# Side-chain requirements for a nanobody against a Siphonobacter DUF1735 domain-containing protein

The site on this DUF1735 domain-containing protein from Siphonobacter consists mostly of loops, in which aromatic and aliphatic side chains lie among glycines and polar residues. A binder must cover the nonpolar groups without stranding nearby hydrogen-bonding groups. All structures and outcomes here are computed, not measured, with each sequence change judged from how its predicted interface rates.

Target sequence: MKRLFLVLALLSAGIGFYSCTPEPHFDNVPVITFESISKNTKLDGFGNKTDSLVIAVKFQDGDGDLGVSSTLKEDSLLYKTTYNYQVRTFRQVKGAPVEISQTISNSGNFPRLRDDNKIGPIEGTLSRAILIYPGTVPKNDTLSFKIKIMDRARNVSNEISTTQVVVNQ

Starting nanobody: QVQLVEYGGGSVQAGGYLRLSCVASGSLSNFLVMGWYRQAPGKERELVASITIGGGTNYADSVKGRFTISRDNAKNTVYLQMNSLKPEDTAVYYCAARRLSNPPRDYWGQGTQVTVSS

In silico complex, binder last:
């Protein structure tokens, strides 16, 4: 009886030691990093030669409360006055970036990145298209973008910058 | 919720004119492009004219020089001035708009009838 009890105590202590590993932990404030910007030029349904600029960002969020559902009323109420994908647009003018402050809202909303009610960390890649139409910027203009995202708790991520892209060619 | 409502349809003799209006329920600054489509009986829906947020315009070849698209941001309204109307302009005219989203999202009005008699 005493020998079996000592073996169980040693096994319990050993098991507890091996099961005590750190779990991954993300901040509840979302964090993003720039992945890519790519351009596809095509004629759209409105008869305009347009550039579709697909911006990919990597994200991490500790509580997984990213995105809004178009079918959930509570989500729509959260974002009545602001967007969860926030874009600042820059033109190269004489070799310097100049923010375009008023022409096109490239900001918008992305959908919920979880399809369940679970709380917990998520990570992945968020891709979003920005459409560049004739007359919105000069022909052969060079653009770059700064991106932030906001979770449903209204925490705002760090801001990332894209590389440059030539548009309206 | 975005809604687009067309006004100004009706009947007119060939050589006449009409002005269509499309009133948006939200700010026009939320749209990258707005336009007018038409669909005649037994035909596919076709683009008539479009205007970008930056003021760039595009017209179908069949309406160039006769139709003019314009926008008034203060009134949240897009107009189609249709001059020198022909019987082949007879159609239901639809307002359409594209909002930037991922993916981009299009919105349509209910349509207004334009009838041009010879």
């Amino acid at each position: 009886m005493k020998r079996l009890f000592l073996v169980l105590a040693l096994l319990s202590a050993g098991i507890g030691f091996y099961s005590c590993t750190p779990e991954p932990h993300f901040d509840n404030v979302p964090v993003i990093t720039f992945e890519s910007i790519s351009k596809n030029t095509k004629l759209d349904g409105f008869g305009n030669k347009t550039d579709s600029l697909v911006i990919a960002v990597k994200f991490q969020d500790g509580d997984g409360d990213l995105g809004v559902s178009s079918t959930l009323k509570e989500d729509s109420l959260l974002y009545k006055t602001t967007y969860n994908y926030q874009v600042r647009t820059f033109r190269q003018v004489k070799g310097a970036p100049v923010e375009i402050s008023q022409t096109i809202s490239n900001s918008g909303n992305f959908p919920r990145l979880r399809d369940d009610n679970k709380i917990g960390p998520i990570e992945g890649t968020l891709s979003r298209a920005i459409l560049i139409y004739p007359g919105t910027v000069p022909k052969n203009d060079t653009l770059s973008f700064k991106i932030k995202i906001m979770d449903r708790a209204r925490n705002v991520s760090n801001e990332i910058s894209t590389t440059q892209v030539v548009v309206n060619q | 919720q975005v809604q687009l409502v067309e006004y100004g349809g009706g009947s007119v003799q060939a050589g006449g004119y009409l002005r269509l209006s499309c009133v948006a329920s939200g700010s026009l600054s939320n749209f990258l492009v707005m336009g007018w489509y038409r669909q005649a009986p037994g035909k596919e829906r076709e683009l008539v004219a479009s205007i970008t947020i930056g003021g760039g315009t595009n017209y179908a070849d069949s309406v160039k020089g006769r139709f003019t698209i314009s926008r008034d941001n203060a009134k949240n309204t897009v107009y189609l001035q249709m001059n020198s109307l022909k019987p082949e302009d007879t159609a239901v005219y639809y307002c359409a708009a594209r909002r930037l989203s991922n993916p981009p999202r299009d919105y349509w009005g209910q349509g207004t009838q334009v009838t041009v008699s010879s």

Numbering is sequential along each chain and follows no antibody scheme. All substitutions are in the binder, and each candidate is built on and compared with the running best.

Initially, binder Val33, Tyr37, Leu47, Ser50, Ala96 and Arg98 surround target Phe46. Binder Arg98 also forms a salt bridge with target Asp44, while binder Leu32 rests on target Tyr133.

## Candidate 1

Thr52 to Leu (CDR2) with Asp106 to Tyr (CDR3) is computed to be unfavorable, so the starting design stays. Thr52 lay lightly against target Asn48 and Pro134, and Asp106 against target Phe46. The candidate has no reliable pose, leaving the cause unclear.

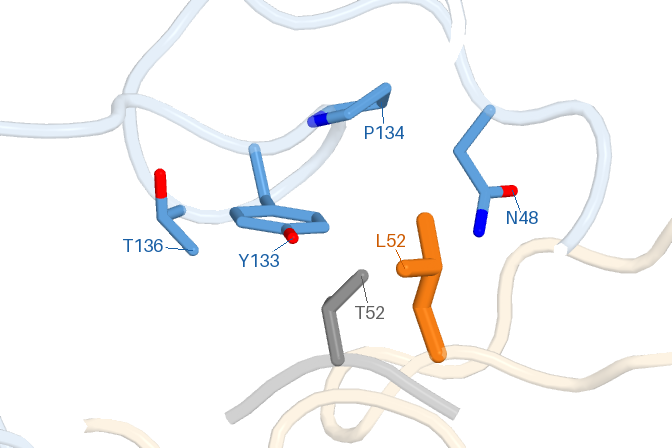
Thr52 to Leu near target Asn48, Tyr133 and Pro134, with the old side chain gray, the new one orange and target residues blue. The close-ups each come from a single predicted structure, whose polar contacts are dashed; the description keeps to bonds found in a majority of the models.

## Candidate 2

Pro104 to Glu and Arg105 to Lys, both in CDR3, are computed to be favorable and enter the running best. Neither position contacts the target consistently, before or after. Neighboring binder Pro103 gains packing against target Tyr133, suggesting an indirect effect through loop shape.

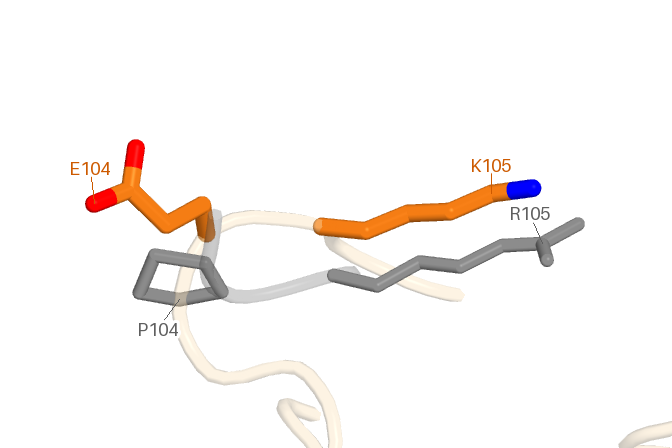
Pro104 to Glu and Arg105 to Lys, with no target residue close enough to draw.

## Candidate 3

Pairing Thr52 to Ile with Leu100 to Asn (CDR3) is computed to be favorable, and both are carried forward. Ile52 packs against target Asn48 and Tyr133, a plausible use of its added nonpolar surface. Leu100 lay on target Thr103 and Ile104, whereas Asn100 only grazes the area. The pose shifts: binder Ile53 takes over those two target residues, and binder Val33 reaches target Tyr133. Neither substitution can be credited alone.

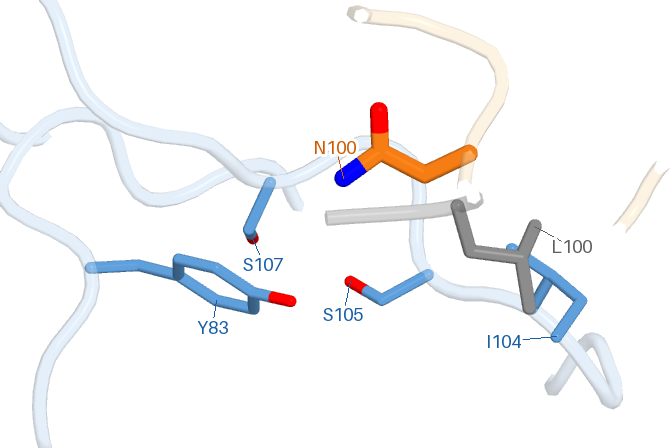
Leu100 to Asn beside target Tyr83, Ile104, Ser105 and Ser107.

## Candidate 4

Arg99 to Gly plus Asn102 to Val, in CDR3, is computed to be strongly unfavorable and is dropped. Arg99 only brushed target Ile104, but Asn102 hydrogen-bonded to target Arg128 and the backbone of target Asn106. No dependable pose emerges. Valine's side chain cannot make those bonds, and glycine may loosen the loop.

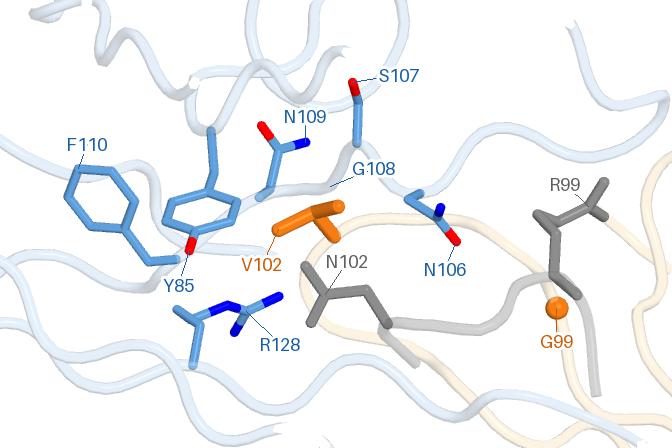
Arg99 to Gly and Asn102 to Val near target Asn106, Ser107 and Arg128.

## Candidate 5

Ser50 to Ile (CDR2) with Asn102 to Gln is computed to be strongly unfavorable, leaving the running best unchanged. Ser50 packed against target Phe46 and hydrogen-bonded to its backbone, a bond isoleucine's side chain cannot form. Glutamine keeps the amide of Asn102 but may carry it too far. Without a credible pose, both explanations are tentative.

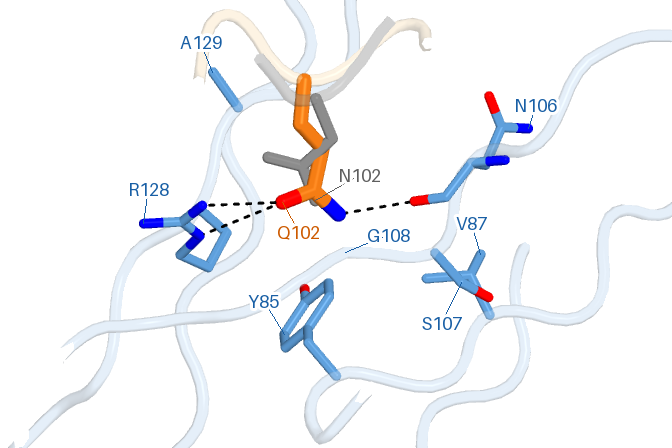
Asn102 to Gln near target Asn106, Ser107 and Arg128.

## Candidate 6

Together, Leu32 to Phe (CDR1) and Ser101 to Thr (CDR3) are computed to be unfavorable and are not kept. Phe32 retains leucine's packing against target Ile104 and Tyr133. Thr101 contacts target Ser107 and Arg128 but lacks serine's hydrogen bonds to target Asn106 and the Leu131 backbone. The added methyl may disturb the fit of CDR3.

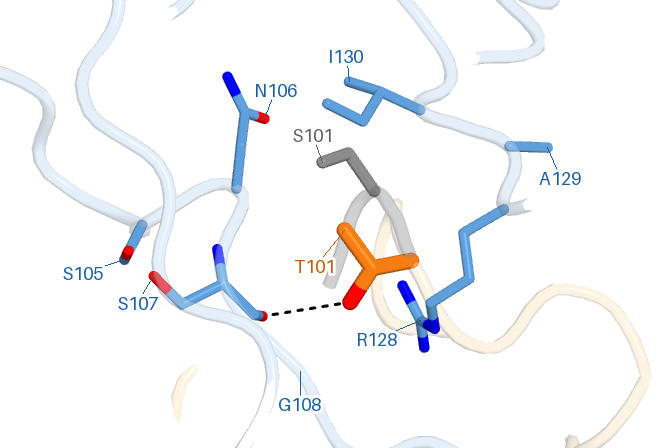
Ser101 to Thr near target Asn106, Ser107 and Arg128.

## Candidate 7

Asn100 to Tyr with Glu104 to Met is computed to be strongly unfavorable; neither is retained. The model cannot place this candidate with confidence. Tyrosine may be too bulky where Asn100 skirted target Ile104, Ser105 and Ser107, and methionine cannot reproduce the hydrogen bond Glu104 had acquired to the target Asn109 backbone.

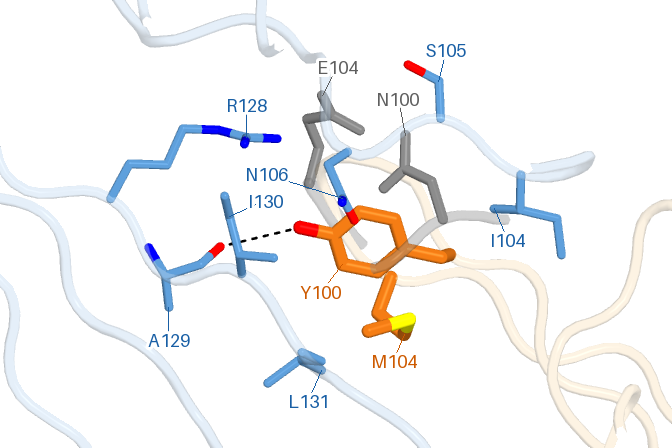
Asn100 to Tyr and Glu104 to Met near target Ile104, Asn106 and Arg128.

## Candidate 8

The combination of Asn58 to Ser (CDR2) and Asn100 to Arg is computed to be unfavorable and is set aside. Asn58 packed against target Gly47 and bonded to its backbone; the shorter serine holds neither contact. Arg100 lies against target Ser105 and Asn106, but the pose moves and binder Arg98 leaves target Phe46. The new packing apparently does not offset these losses.

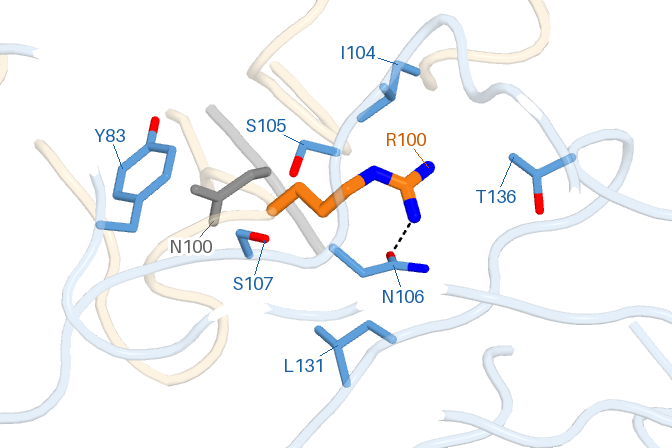
Asn100 to Arg beside target Ser105, Asn106 and Ser107.

## Candidate 9

Val33 to Leu (CDR1) plus Glu104 to Val is computed to be strongly unfavorable, and the running best stands. Val33 touched both target Phe46 and Tyr133, where a longer side chain may not fit. Val104 also forfeits glutamate's bond to target Asn109. No trustworthy pose is available to distinguish these causes.

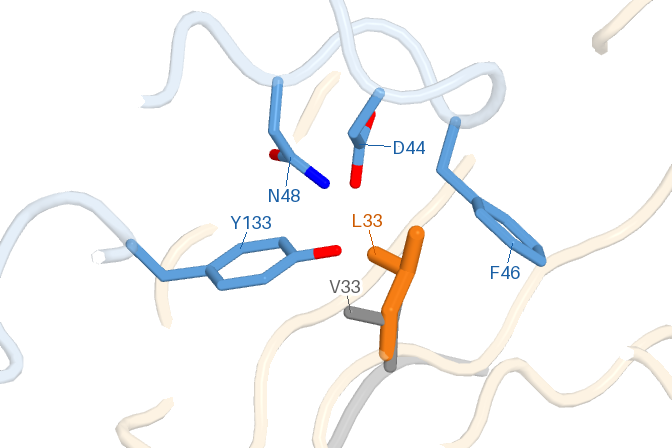
Val33 to Leu near target Phe46, Asn48 and Tyr133.

## Candidate 10

Asn30 to Gly (CDR1) with Asn100 to Leu is computed to be strongly unfavorable and is discarded. Both asparagines made only glancing contacts, including with target Ile104, and the candidate finds no convincing pose. Those contacts do not explain so large an effect.

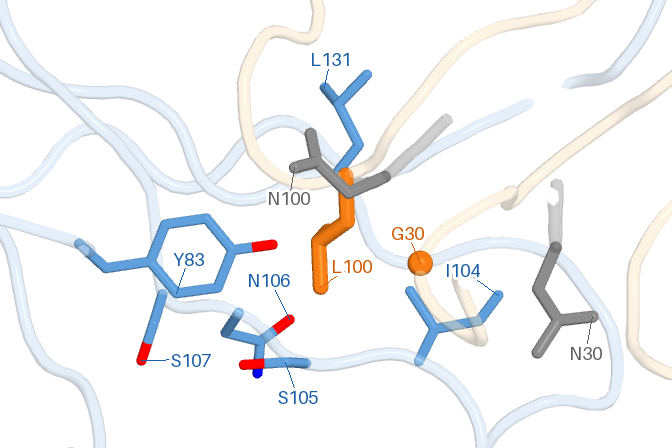
Asn30 to Gly and Asn100 to Leu near target Tyr83, Ile104 and Asn106.

## Candidate 11

Gly54 to Ser (CDR2) and Asp106 to Glu are jointly computed to be favorable and join the running best. Glycine had no stable contact, whereas Ser54 hydrogen-bonds to the target Pro134 backbone and packs against target Gly135. A small hydroxyl plausibly suits this exposed backbone, although the pair is not separated. Glu106 only brushes target Asp44 and Phe46. Elsewhere, binder Leu32 gains target Leu131 and the backbone of binder Asn100 bonds to target Arg128, while binder Arg98 releases target Phe46 and Tyr133.

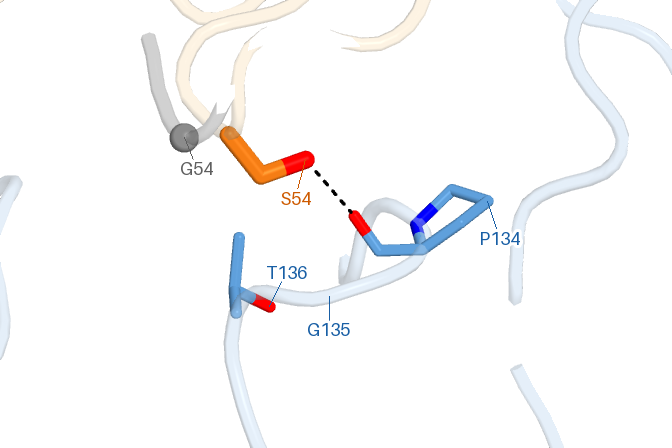
Gly54 to Ser beside target Pro134, Gly135 and Thr136.

## Candidate 12

Leu32 to Gly with Ser54 to Met is computed to be strongly unfavorable, so both are dropped. Leucine covered target Ile104, Leu131 and Tyr133; glycine scarcely reaches the last of these. Met54 still meets target Gly135 but loses the bond to target Pro134. Lost nonpolar burial and lost hydrogen bonding probably both contribute.

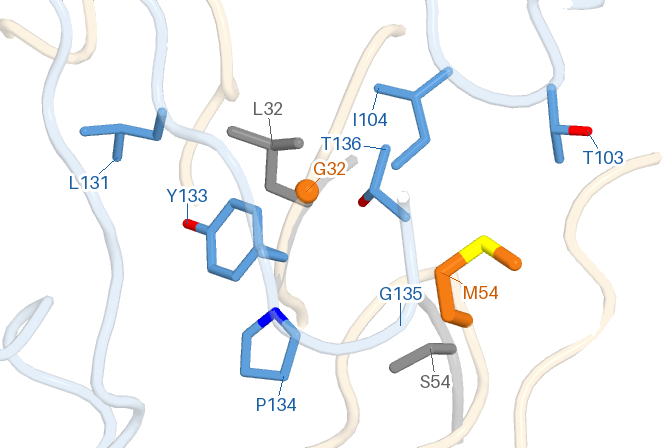
Leu32 to Gly and Ser54 to Met near target Ile104, Leu131, Tyr133 and Pro134.

## Candidate 13

Asn100 to Leu plus Glu104 to Leu is computed to be strongly unfavorable and is not adopted. In the running best, Asn100 now bonds through its side chain to target Asn106 and the Leu131 backbone, while Glu104 has no persistent contact. The candidate's pose is unresolved, but losing the amide is the more evident liability.

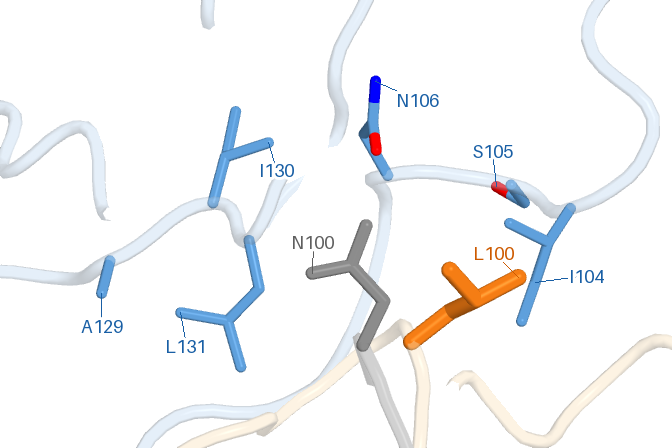
Asn100 to Leu near target Ser105, Asn106 and Leu131.

## Candidate 14

Changing Ser29 to Leu (CDR1) and Tyr107 to His (end of CDR3) is computed to be unfavorable; the running best is kept. Leu29 loses serine's faint contact with target Thr103 and Ile104, and position 107 has no steady contact either way. Binder Leu32 leaves target Ile104 as other CDR1 residues reach target Lys80 and Tyr83, suggesting an indirect cost from loop rearrangement.

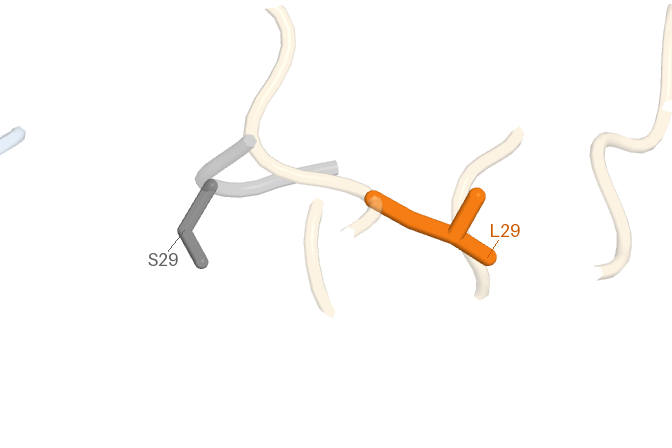
Ser29 to Leu, with no target residue close enough to draw.

## Candidate 15

Leu32 to Arg with Tyr107 to Thr is computed to be strongly unfavorable and goes no further. Arg32 keeps target Ile104 and Tyr133 and adds hydrogen bonds to target Asn106 and the Ser105 backbone, but loses target Leu131. Placing a charge on this nonpolar patch may cost more than the bonds return. Thr107, though without a steady target contact, could also contribute.

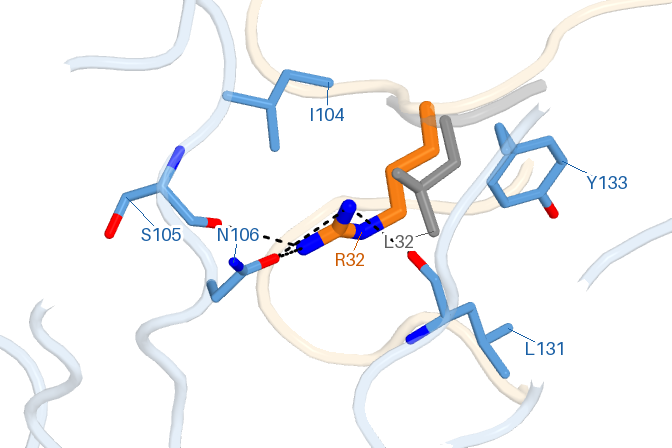
Leu32 to Arg among target Ile104, Ser105, Asn106, Leu131 and Tyr133.

## Candidate 16

Asn100 to Ile and Pro103 to Glu (CDR3) are computed to be unfavorable as a pair and are left out. Ile100 lacks asparagine's hydrogen bonds, and Glu103 gives up proline's packing against target Ala129 and Leu131. Binder Ser101 and Asn102 pick up bonds to target Asn106, perhaps compensating in part.

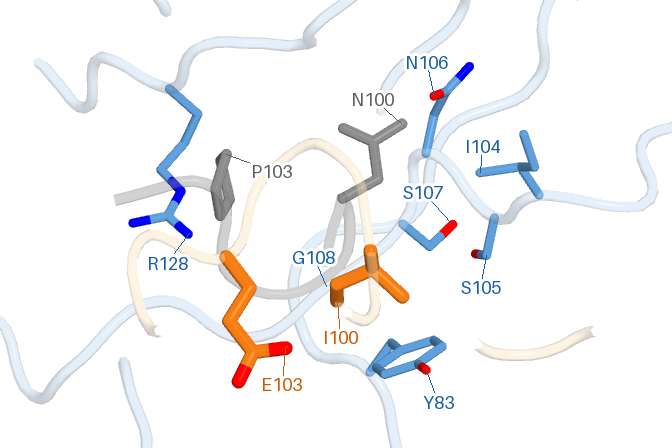
Asn100 to Ile and Pro103 to Glu near target Tyr83, Asn106 and Arg128.

## Candidate 17

Asn100 to Leu with Glu106 to Asp is computed to be strongly unfavorable and is not carried forward. Leu100 abandons the bonds to target Asn106, Arg128 and Leu131 and returns to target Thr103 and Ile104. Asp106 merely grazes target Phe46. The pose shifts, and binder Val33 and Ile52 lose target Tyr133. Leucine may steer the binder back toward its earlier arrangement.

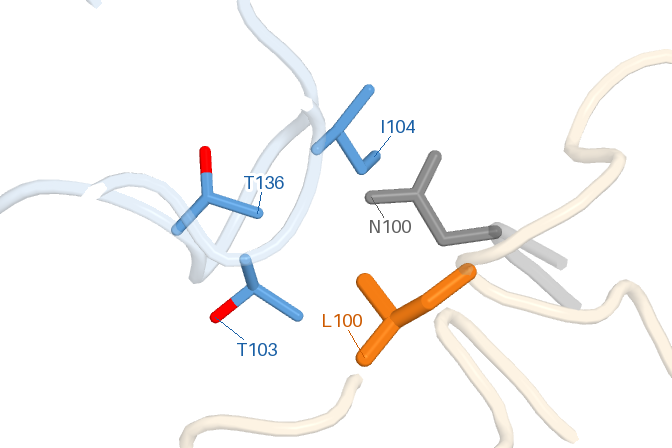
Asn100 to Leu near target Thr103, Ile104 and Thr136.

## What the target wants from a binder

The overall best is candidate 11, which differs from the start at Ile52, Ser54, Asn100, Glu104, Lys105 and Glu106. It is computed to be far more favorable than the start, with moderate confidence in its predicted interface.

Final nanobody: QVQLVEYGGGSVQAGGYLRLSCVASGSLSNFLVMGWYRQAPGKERELVASIIISGGTNYADSVKGRFTISRDNAKNTVYLQMNSLKPEDTAVYYCAARRNSNPEKEYWGQGTQVTVSS

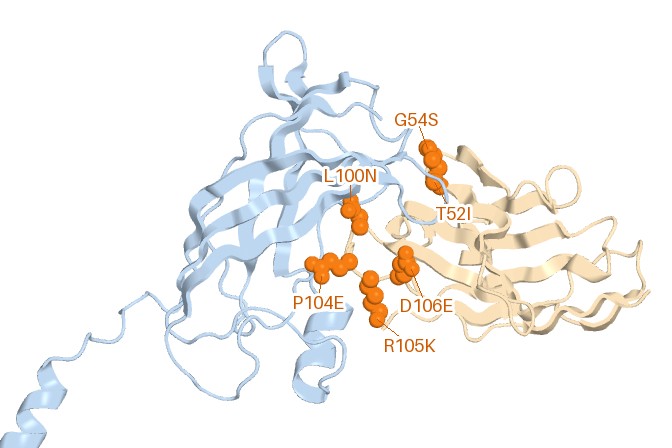
The whole final complex, with the target pale blue, the binder pale orange and side chains that differ from the start as orange spheres.

The predictions favor keeping the enclosure of target Phe46 by binder Val33, Tyr37, Leu47, Ser50 and Ala96, with binder Tyr37, Ser50 and Asn58 bonding to the backbone of that target loop. They favor aliphatic side chains over the target's nonpolar patch: binder Leu32 on Ile104, Leu131 and Tyr133, binder Ile52 on Tyr133 and Pro134, and binder Pro103 on Ala129 and Leu131. Compact polar residues suit the rest, with binder Ser54 at the target Pro134 backbone, and binder Asn100 and Ser101 at target Asn106, Asn109 and Arg128.

Because every candidate changes two positions, individual assignments remain inferences. The predictions argue against enlarging binder positions 33, 50 or 101, putting glycine, an aromatic ring or a charge at 32, and replacing Asn100 with nonpolar or bulky residues in the final pose.